# Design review: a minibinder against an Enterobacteriaceae acyltransferase

The starting design was a helical minibinder of 75 residues, which sat against an Enterobacteriaceae acyltransferase mainly through its third and fourth helices.

Starting design: DNLTFAEKVKKLFEKYKKGGMSFDDLAKKVASLYKAFQKEVKDPEEKAEFRDAGVEMAQELSDEKLAKLLKALLQ

Target: MKKIPWLIRALVYKIFLWNMGGVVYLGRPLYLKGLRYIQFGHKFRIYPHARIEVATDARCKFGDNSAIGDNLHLICERRVIIGNDFLCSSNVFISDTDHSFILDDVPFINQPCVSAETIIGNNVFLGKNVVVLAGARLGNNTVVAANAVVKGHFPDNVMIGGIPAKIIRSL

In silico complex, binder last:
């Protein structure tokens, strides 16, 4: 069975990091930093090729029953909170940090990053290739259409989509 | 000799990556370090560093090698 190797990987990681007790399976990642700063709820499951970077003393939380597809890219410099029953399709990017781009005598590459908390509610479905930008807030029971770029705050019980994402309809 | 357990794991893994030992030898040495770590280390920061080093090594390993490492760790 394809997931048996991922179950074994989760077991090895649990031997080293006891905070991973809720992790059921873990596909082979590309890069993981700061896993000990992540709070994992029960039944956390993730496919291969994840890039997860959590800064020292940052707060990253997944509620219970997360199922995450291939190639997640998550950056947490301050705070990323994700509720229960999270369904995340492949190739999703989630971040609470952005690079500055102030037009002055300092080139963009030499400007600092800035952070804003990213909060995803309960029972959220992120479609394939969704980008969740720093400071985004998604209410409970939200569906985000494939390829959307989420910026700003959205209420409960909506479907959103587009670039930038806008409310498509109430659910 | 003056290395922390975390630094010892990192050095062993670097030696393995450079061809200085087999994976089976690495797995045995890491399992031995883990057992000693559990008995000897009390400092929370030193514990955290060792655990981070273990995961950093594990994420670079194939699923097949992790199965062998798990077998060594459970012995």
């Amino acid at each position: 069975m394809k997931k048996i190797p991922w179950l074994i990987r989760a077991l090895v990681y649990k031997i080293f990091l006891w905070n991973m007790g809720g992790v059921v399976y873990l596909g082979r990642p590309l890069y993981l930093k700061g896993l000990r700063y992540i709070q994992f709820g029960h039944k956390f499951r993730i496919y291969p090729h994840a890039r997860i970077e959590v800064a020292t003393d940052a707060r990253c939380k997944f509620g219970d029953n997360s199922a995450i597809g291939d190639n997640l890219h998550l950056i947490c410099e301050r705070r990323v909170i994700i509720g229960n029953d999270f369904l995340c399709s492949s190739n999703v990017f989630i971040s609470d940090t952005d690079h500055s781009f102030i037009l002055d005598d300092v080139p963009f590459i030499n400007q600092p990053c800035v952070s804003a908390e990213t909060i995803i509610g309960n029972n959220v479905f992120l479609g394939k290739n969704v980008v969740v930008l720093a400071g985004a807030r998604l209410g409970n029971n939200t569906v985000v259409a494939a390829n959307a770029v989420v910026k700003g705050h959205f209420p409960d019980n909506v479907m959103i989509g587009g670039i930038p994402a806008k409310i498509i309809r109430s659910l | 000799d003056n290395l922390t357990f975390a630094e010892k794991v990192k050095k062993l893994f670097e030696k393995y990556k450079k061809g200085g030992m087999s994976f089976d030898d690495l797995a045995k040495k890491v399992a031995s370090l883990y057992k000693a770590f559990q008995k000897e280390v009390k400092d929370p920061e030193e514990k955290a560093e060792f655990r981070d080093a273990g995961v950093e090594m594990a994420q670079e390993l194939s699923d097949e090698k992790l199965a062998k490492l798990l077998k060594a760790l459970l012995q």

Helix 4 laid L66, A67, L70 and L73 along a hydrophobic stretch formed by target I8, L11, V12, I15 and F16. Helix 3 met target Y13, F16, L17, W18 and L32, while Y34 reached from helix 2 to target I15. Salt bridges joined binder D52 to target R36 and binder D63 to target R9.

All structures and binding outcomes here were computed, and none was measured. Residues belong to the binder unless marked as the target's.

## 1. D52L/S62D

Against the target, the D52L/S62D form was predicted to perform far worse than the starting design, which remained the running best. In helix 3, D52 had lain against target R36 and paired with its charge, whereas leucine found no steady partner. Loop position 62 only grazed target R9 and R28, before and after. The lost salt bridge is the likelier cause, although the substitutions were not separated.

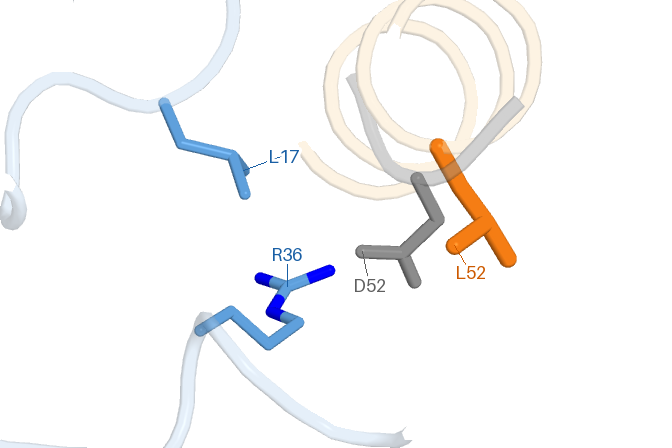
D52L beside target L17 and R36, with the old side chain in gray, the new one in orange and target residues in blue. These views use one predicted model apiece and draw its polar contacts as dashes; the text goes by what most predictions agree on, which may be fewer bonds.

## 2. D52P

With D52P in place, predicted binding fell. Proline made only glancing contact with target R36, and the salt bridge disappeared, though R51 gained contact with target L17. Proline lacks both a charge and the backbone NH that a helix uses for hydrogen bonding, so helix strain may have added to the cost.

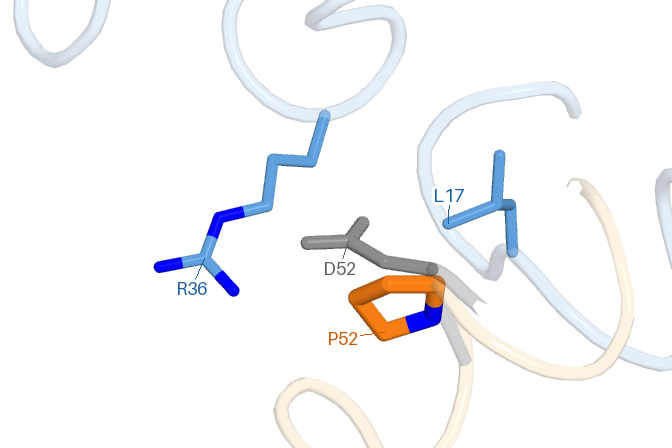
D52P with target L17 and R36.

## 3. L66A/L73E

Relative to the running best, L66A/L73E was predicted to bind far worse. In helix 4, L66 had rested on target R9 and V12, and L73 on target I15 and F16. The variant could not be placed reliably, so its contacts are unknown. Shrinking one leucine and replacing the other with a charge plausibly undermined the helix's hydrophobic face.

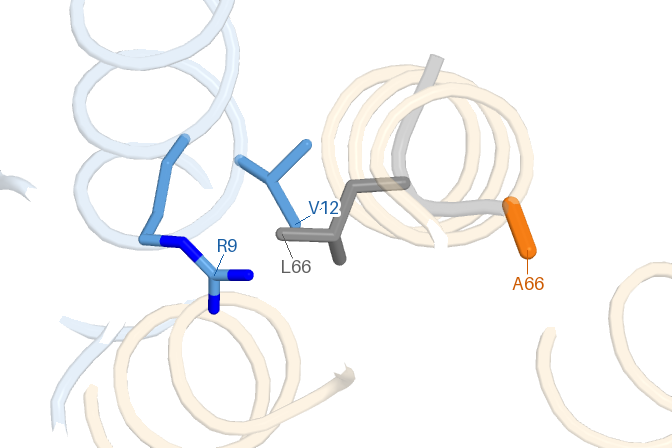
L66A with target R9 and V12, the variant overlaid on the earlier design's pose.

## 4. R51Y

The R51Y form performed worse than the running best in the predictions. From helix 3, arginine had stretched across target F16 and W18, but tyrosine kept only the first of these contacts. A rigid ring may follow this target loop less easily than a flexible chain, even where the partners are aromatic.

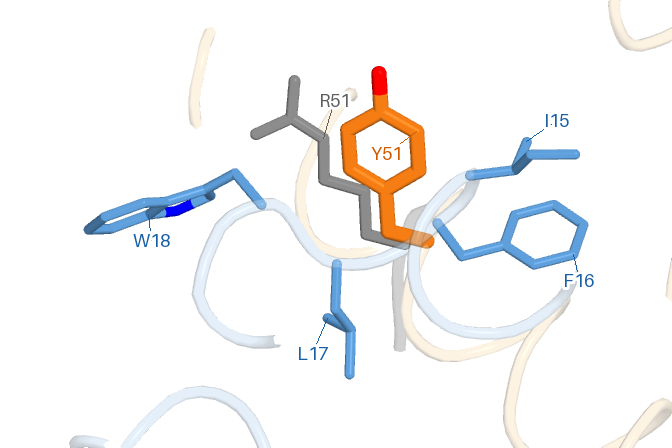
R51Y with target I15, F16, L17 and W18.

## 5. A48G/E60N

With A48G/E60N in place, computed binding stayed about level, and the pair was not kept. Both helix 3 positions loosened their contacts: G48 only brushed target R36, where alanine had packed, and N60 lost the backbone hydrogen bond to target R28. Meanwhile E45 formed a salt bridge with target R36 and R51 reached target L17, perhaps offsetting those losses.

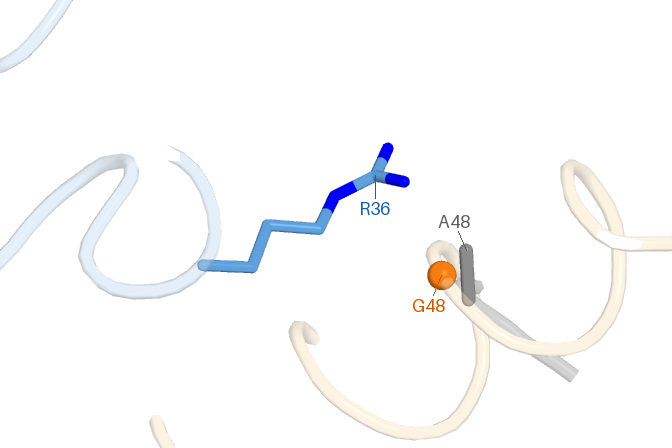
A48G with target R36.

## 6. A48G/R51Q

A48G/R51Q was predicted to bind far better than the running best and took its place. The backbone of G48 now hydrogen-bonded to target R36, replacing alanine's packing. Q51 gave up arginine's contact with target W18, lay against target F16 and L17, and hydrogen-bonded to the backbone of target F16.

A neutral amide can satisfy an exposed loop backbone without bringing positive charge near target R36, which may explain part of the gain. A48G had also appeared in the level result of trial 5, hinting at a role for glutamine, but neither substitution was tested alone.

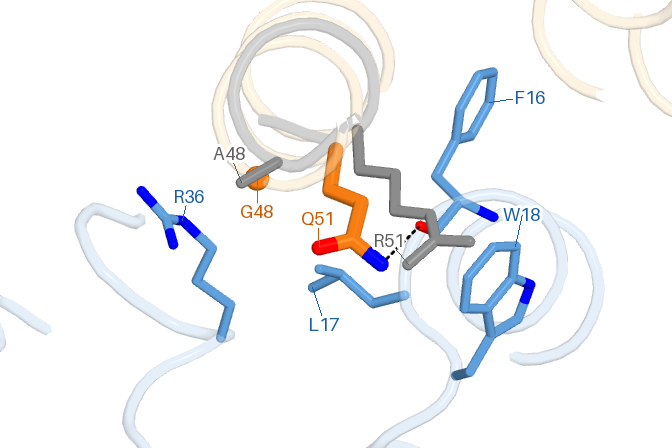
R51Q and A48G with target F16, L17, W18 and R36.

## 7. S62Q/A67L

Against the target, the S62Q/A67L form was modelled as on a par with the running best, and it was not carried forward. Q62, in the loop, scarcely reached target R28. In helix 4, L67 met target I8 as alanine had, and L74 gained contact with target I15. The added hydrophobic bulk apparently offered little here.

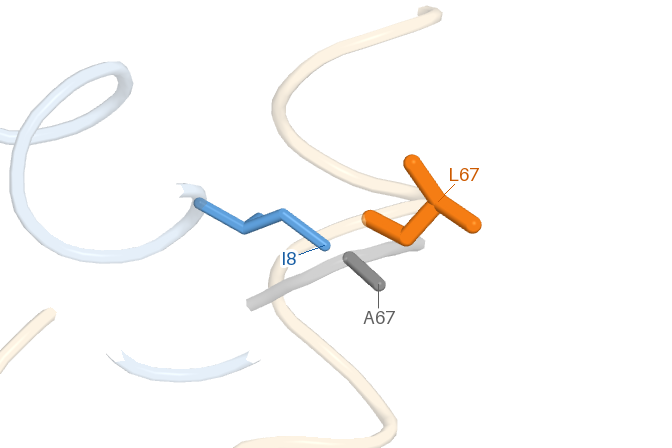
A67L with target I8.

## 8. V30F/D52Q

With V30F/D52Q in place, predicted binding fell sharply. F30 in helix 2 settled against target F16, which valine had hardly reached. Q52 exchanged the salt bridge with target R36 for a hydrogen bond to the backbone of target L32. Packing was also lost between Q59 and target L32, and between L73 and target F16. Removing the negative charge again looked costly, although crowding by the new ring could have contributed.

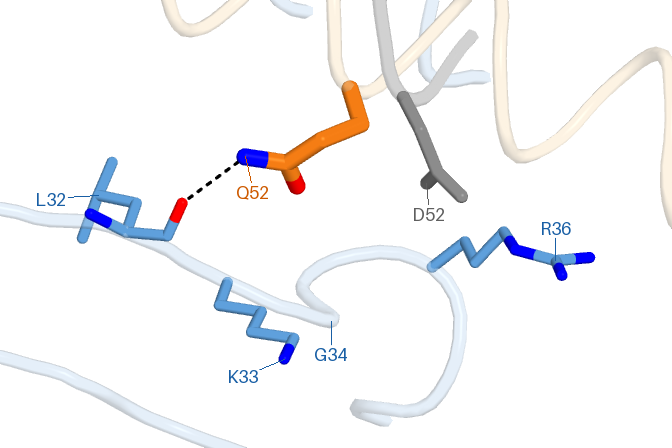
D52Q with target L32, K33, G34 and R36.

## 9. D1S/Q51K

Relative to the running best, D1S/Q51K was expected to bind far worse. Position 1, at the binder's N-terminus, had no lasting target contact in either form. K51 still lay against target F16 and L17 but lost glutamine's hydrogen bond, while E45 gained a salt bridge with target R36. Position 51 is therefore the likelier source, possibly because positive charge returned beside a hydrophobic loop and a target arginine, though D1S cannot be excluded.

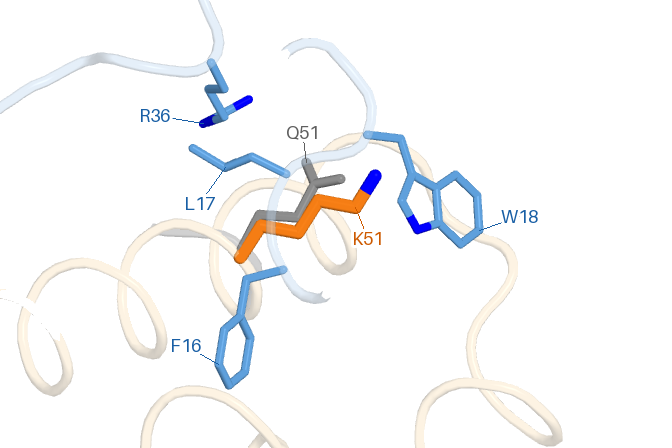
Q51K with target F16, L17, W18 and R36.

## 10. L66K/L70N

The L66K/L70N form was computed to perform far worse than the running best. L66 had covered target R9 and V12, and L70 target L11 and V12. No dependable binding arrangement emerged for the variant. Lysine would put a like charge beside target R9, and asparagine a polar group against nonpolar side chains, so the result again suggested that this face of helix 4 needs to be hydrophobic.

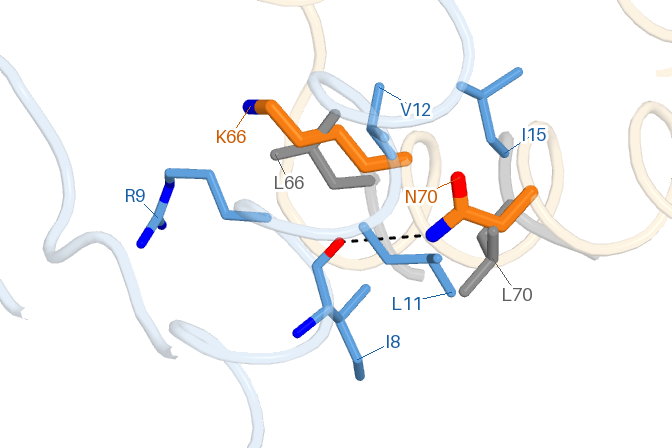
L70N and L66K with target I8, R9, L11, V12 and I15.

## 11. G54A

With G54A in place, predicted binding rose, and the substitution joined A48G/R51Q in the running best. Glycine had only skimmed target F16, whereas alanine packed against it, as Y34 now did too. Q51 lost its packing against that residue, and V55 its contact with target Y13. The added methyl group probably filled a small gap, and it may also have steadied helix 3, since alanine favors helices more than glycine does.

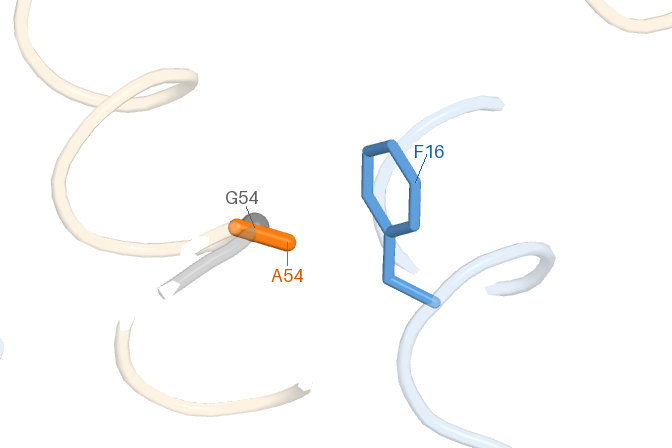
G54A with target F16.

## 12. Q51M

Relative to the running best, Q51M was predicted to bind about the same, so glutamine stayed. Methionine lost the hydrogen bond to the backbone of target F16, kept contact with target L17 and added target W18 and R36. Broader packing apparently could stand in for that bond. What glutamine and methionine share is a flexible, uncharged side chain, which sets them apart from arginine, lysine and tyrosine.

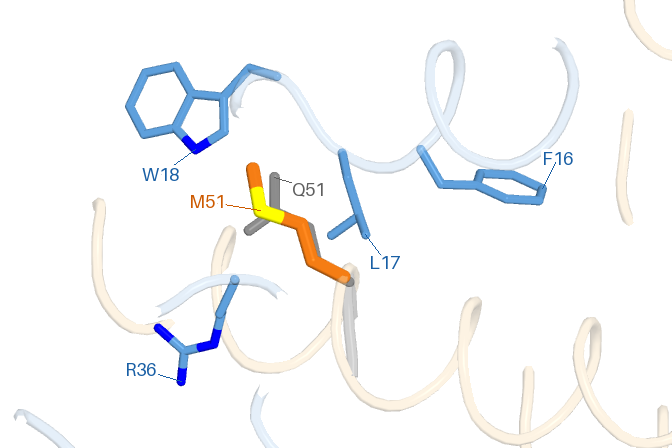
Q51M with target F16, L17, W18 and R36.

## 13. Q59E

Against the target, the Q59E form was modelled as worse than the running best. Near the end of helix 3, E59 preserved the hydrogen bonds to target Y13 and L32, but its packing shifted from target Y31 and L32 to target P29 and Y31. K47 also gained contact with target W18. These contacts do not clearly explain the decline, although a carboxylate generally costs more to remove from water than an amide.

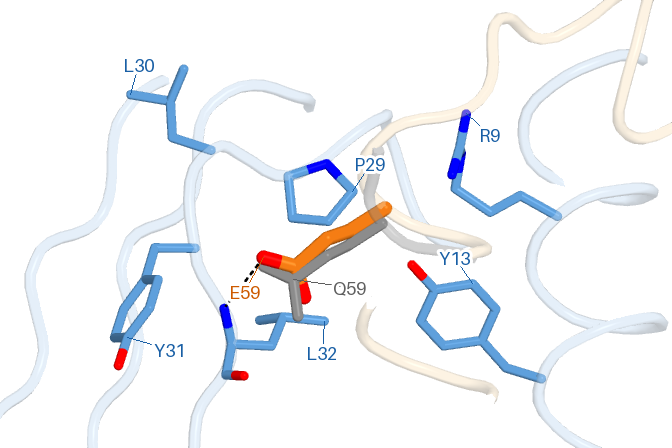
Q59E with target R9, Y13, P29, L30, Y31 and L32.

## 14. L69W

With L69W in place, computed binding fell. Leucine in helix 4 had made only marginal contact with target V12 and F16. Tryptophan packed against both, and L61 gained a backbone hydrogen bond to target R28. The added contacts do not account for the result, but the large ring may have fitted awkwardly among its neighbors.

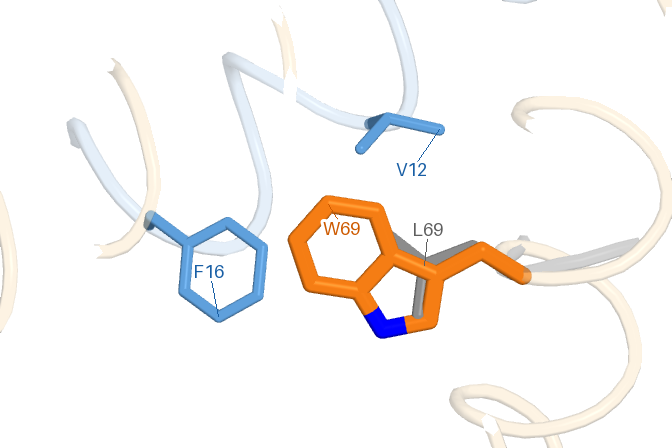
L69W with target V12 and F16.

## 15. A36K

Relative to the running best, A36K was expected to bind about the same, and it was not kept. Neither alanine nor lysine at this helix 2 position made steady contact with the target, so the added charge presumably lay too far from the interface to matter.

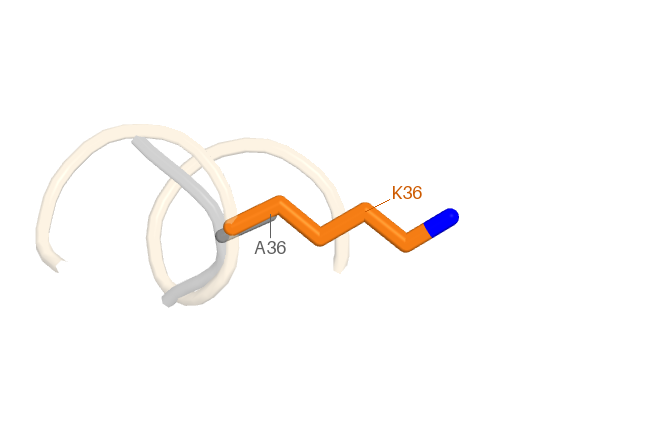
A36K, with no target residue near enough to be drawn.

## 16. A58L

The A58L form was predicted to perform better than the running best and was carried forward. In helix 3, alanine had touched target Y13 and made a backbone hydrogen bond to target R9. Leucine gave up that bond but spanned target V12, Y13 and F16, while V55 gained packing against target Y13 and L35. Backbone hydrogen bonds from E60 to target R28 and from L61 to target R9 also disappeared. Fuller coverage of the hydrophobic patch seems to have outweighed these losses.

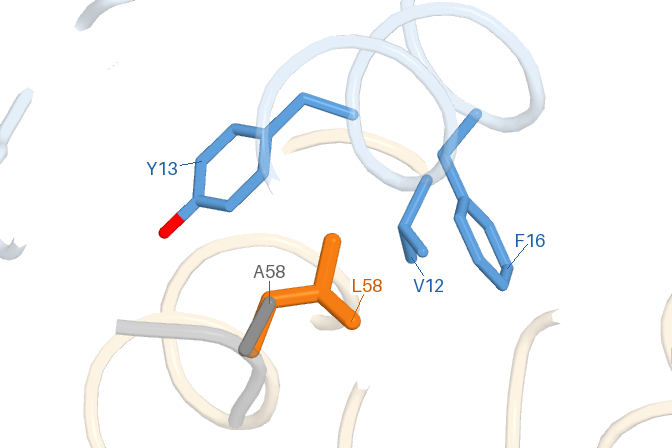
A58L with target V12, Y13 and F16.

## The final design and what the target favors

The best design overall carried A48G/R51Q/G54A/A58L, all in helix 3. Its interface was modelled with confidence, and it was predicted to bind far better than the starting design.

Final design: DNLTFAEKVKKLFEKYKKGGMSFDDLAKKVASLYKAFQKEVKDPEEKGEFQDAAVEMLQELSDEKLAKLLKALLQ

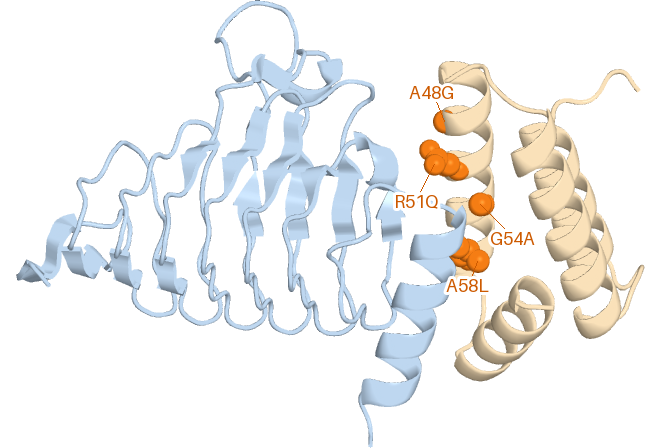
The whole final complex, with the target in pale blue, the binder in pale orange and the side chains that differ from the start as orange spheres.

The predictions favored close hydrophobic coverage of the target surface from L11 to L17, centered on target F16. Helix 3 supplied F50, A54, V55 and L58, with alanine preferred over glycine at 54 and leucine over alanine at 58. Helix 4 supplied L66, L70 and L73, and helix 2 added V30 and Y34.

Around that patch, the predictions favored aspartate at 52 facing target R36, glutamine over glutamate at 59, and a flexible, uncharged residue such as glutamine or methionine at 51, alongside G48. The salt bridge from D63 to target R9 was present in both the starting and final designs, but its importance was not tested.

On this computed evidence, the changes to avoid are replacing D52, placing a positive charge or tyrosine at 51, and trading the interface leucines of helix 4 for small or polar residues. Large aromatics near target F16 also call for caution, since the predicted gains from filling space there came from aliphatic side chains of modest size.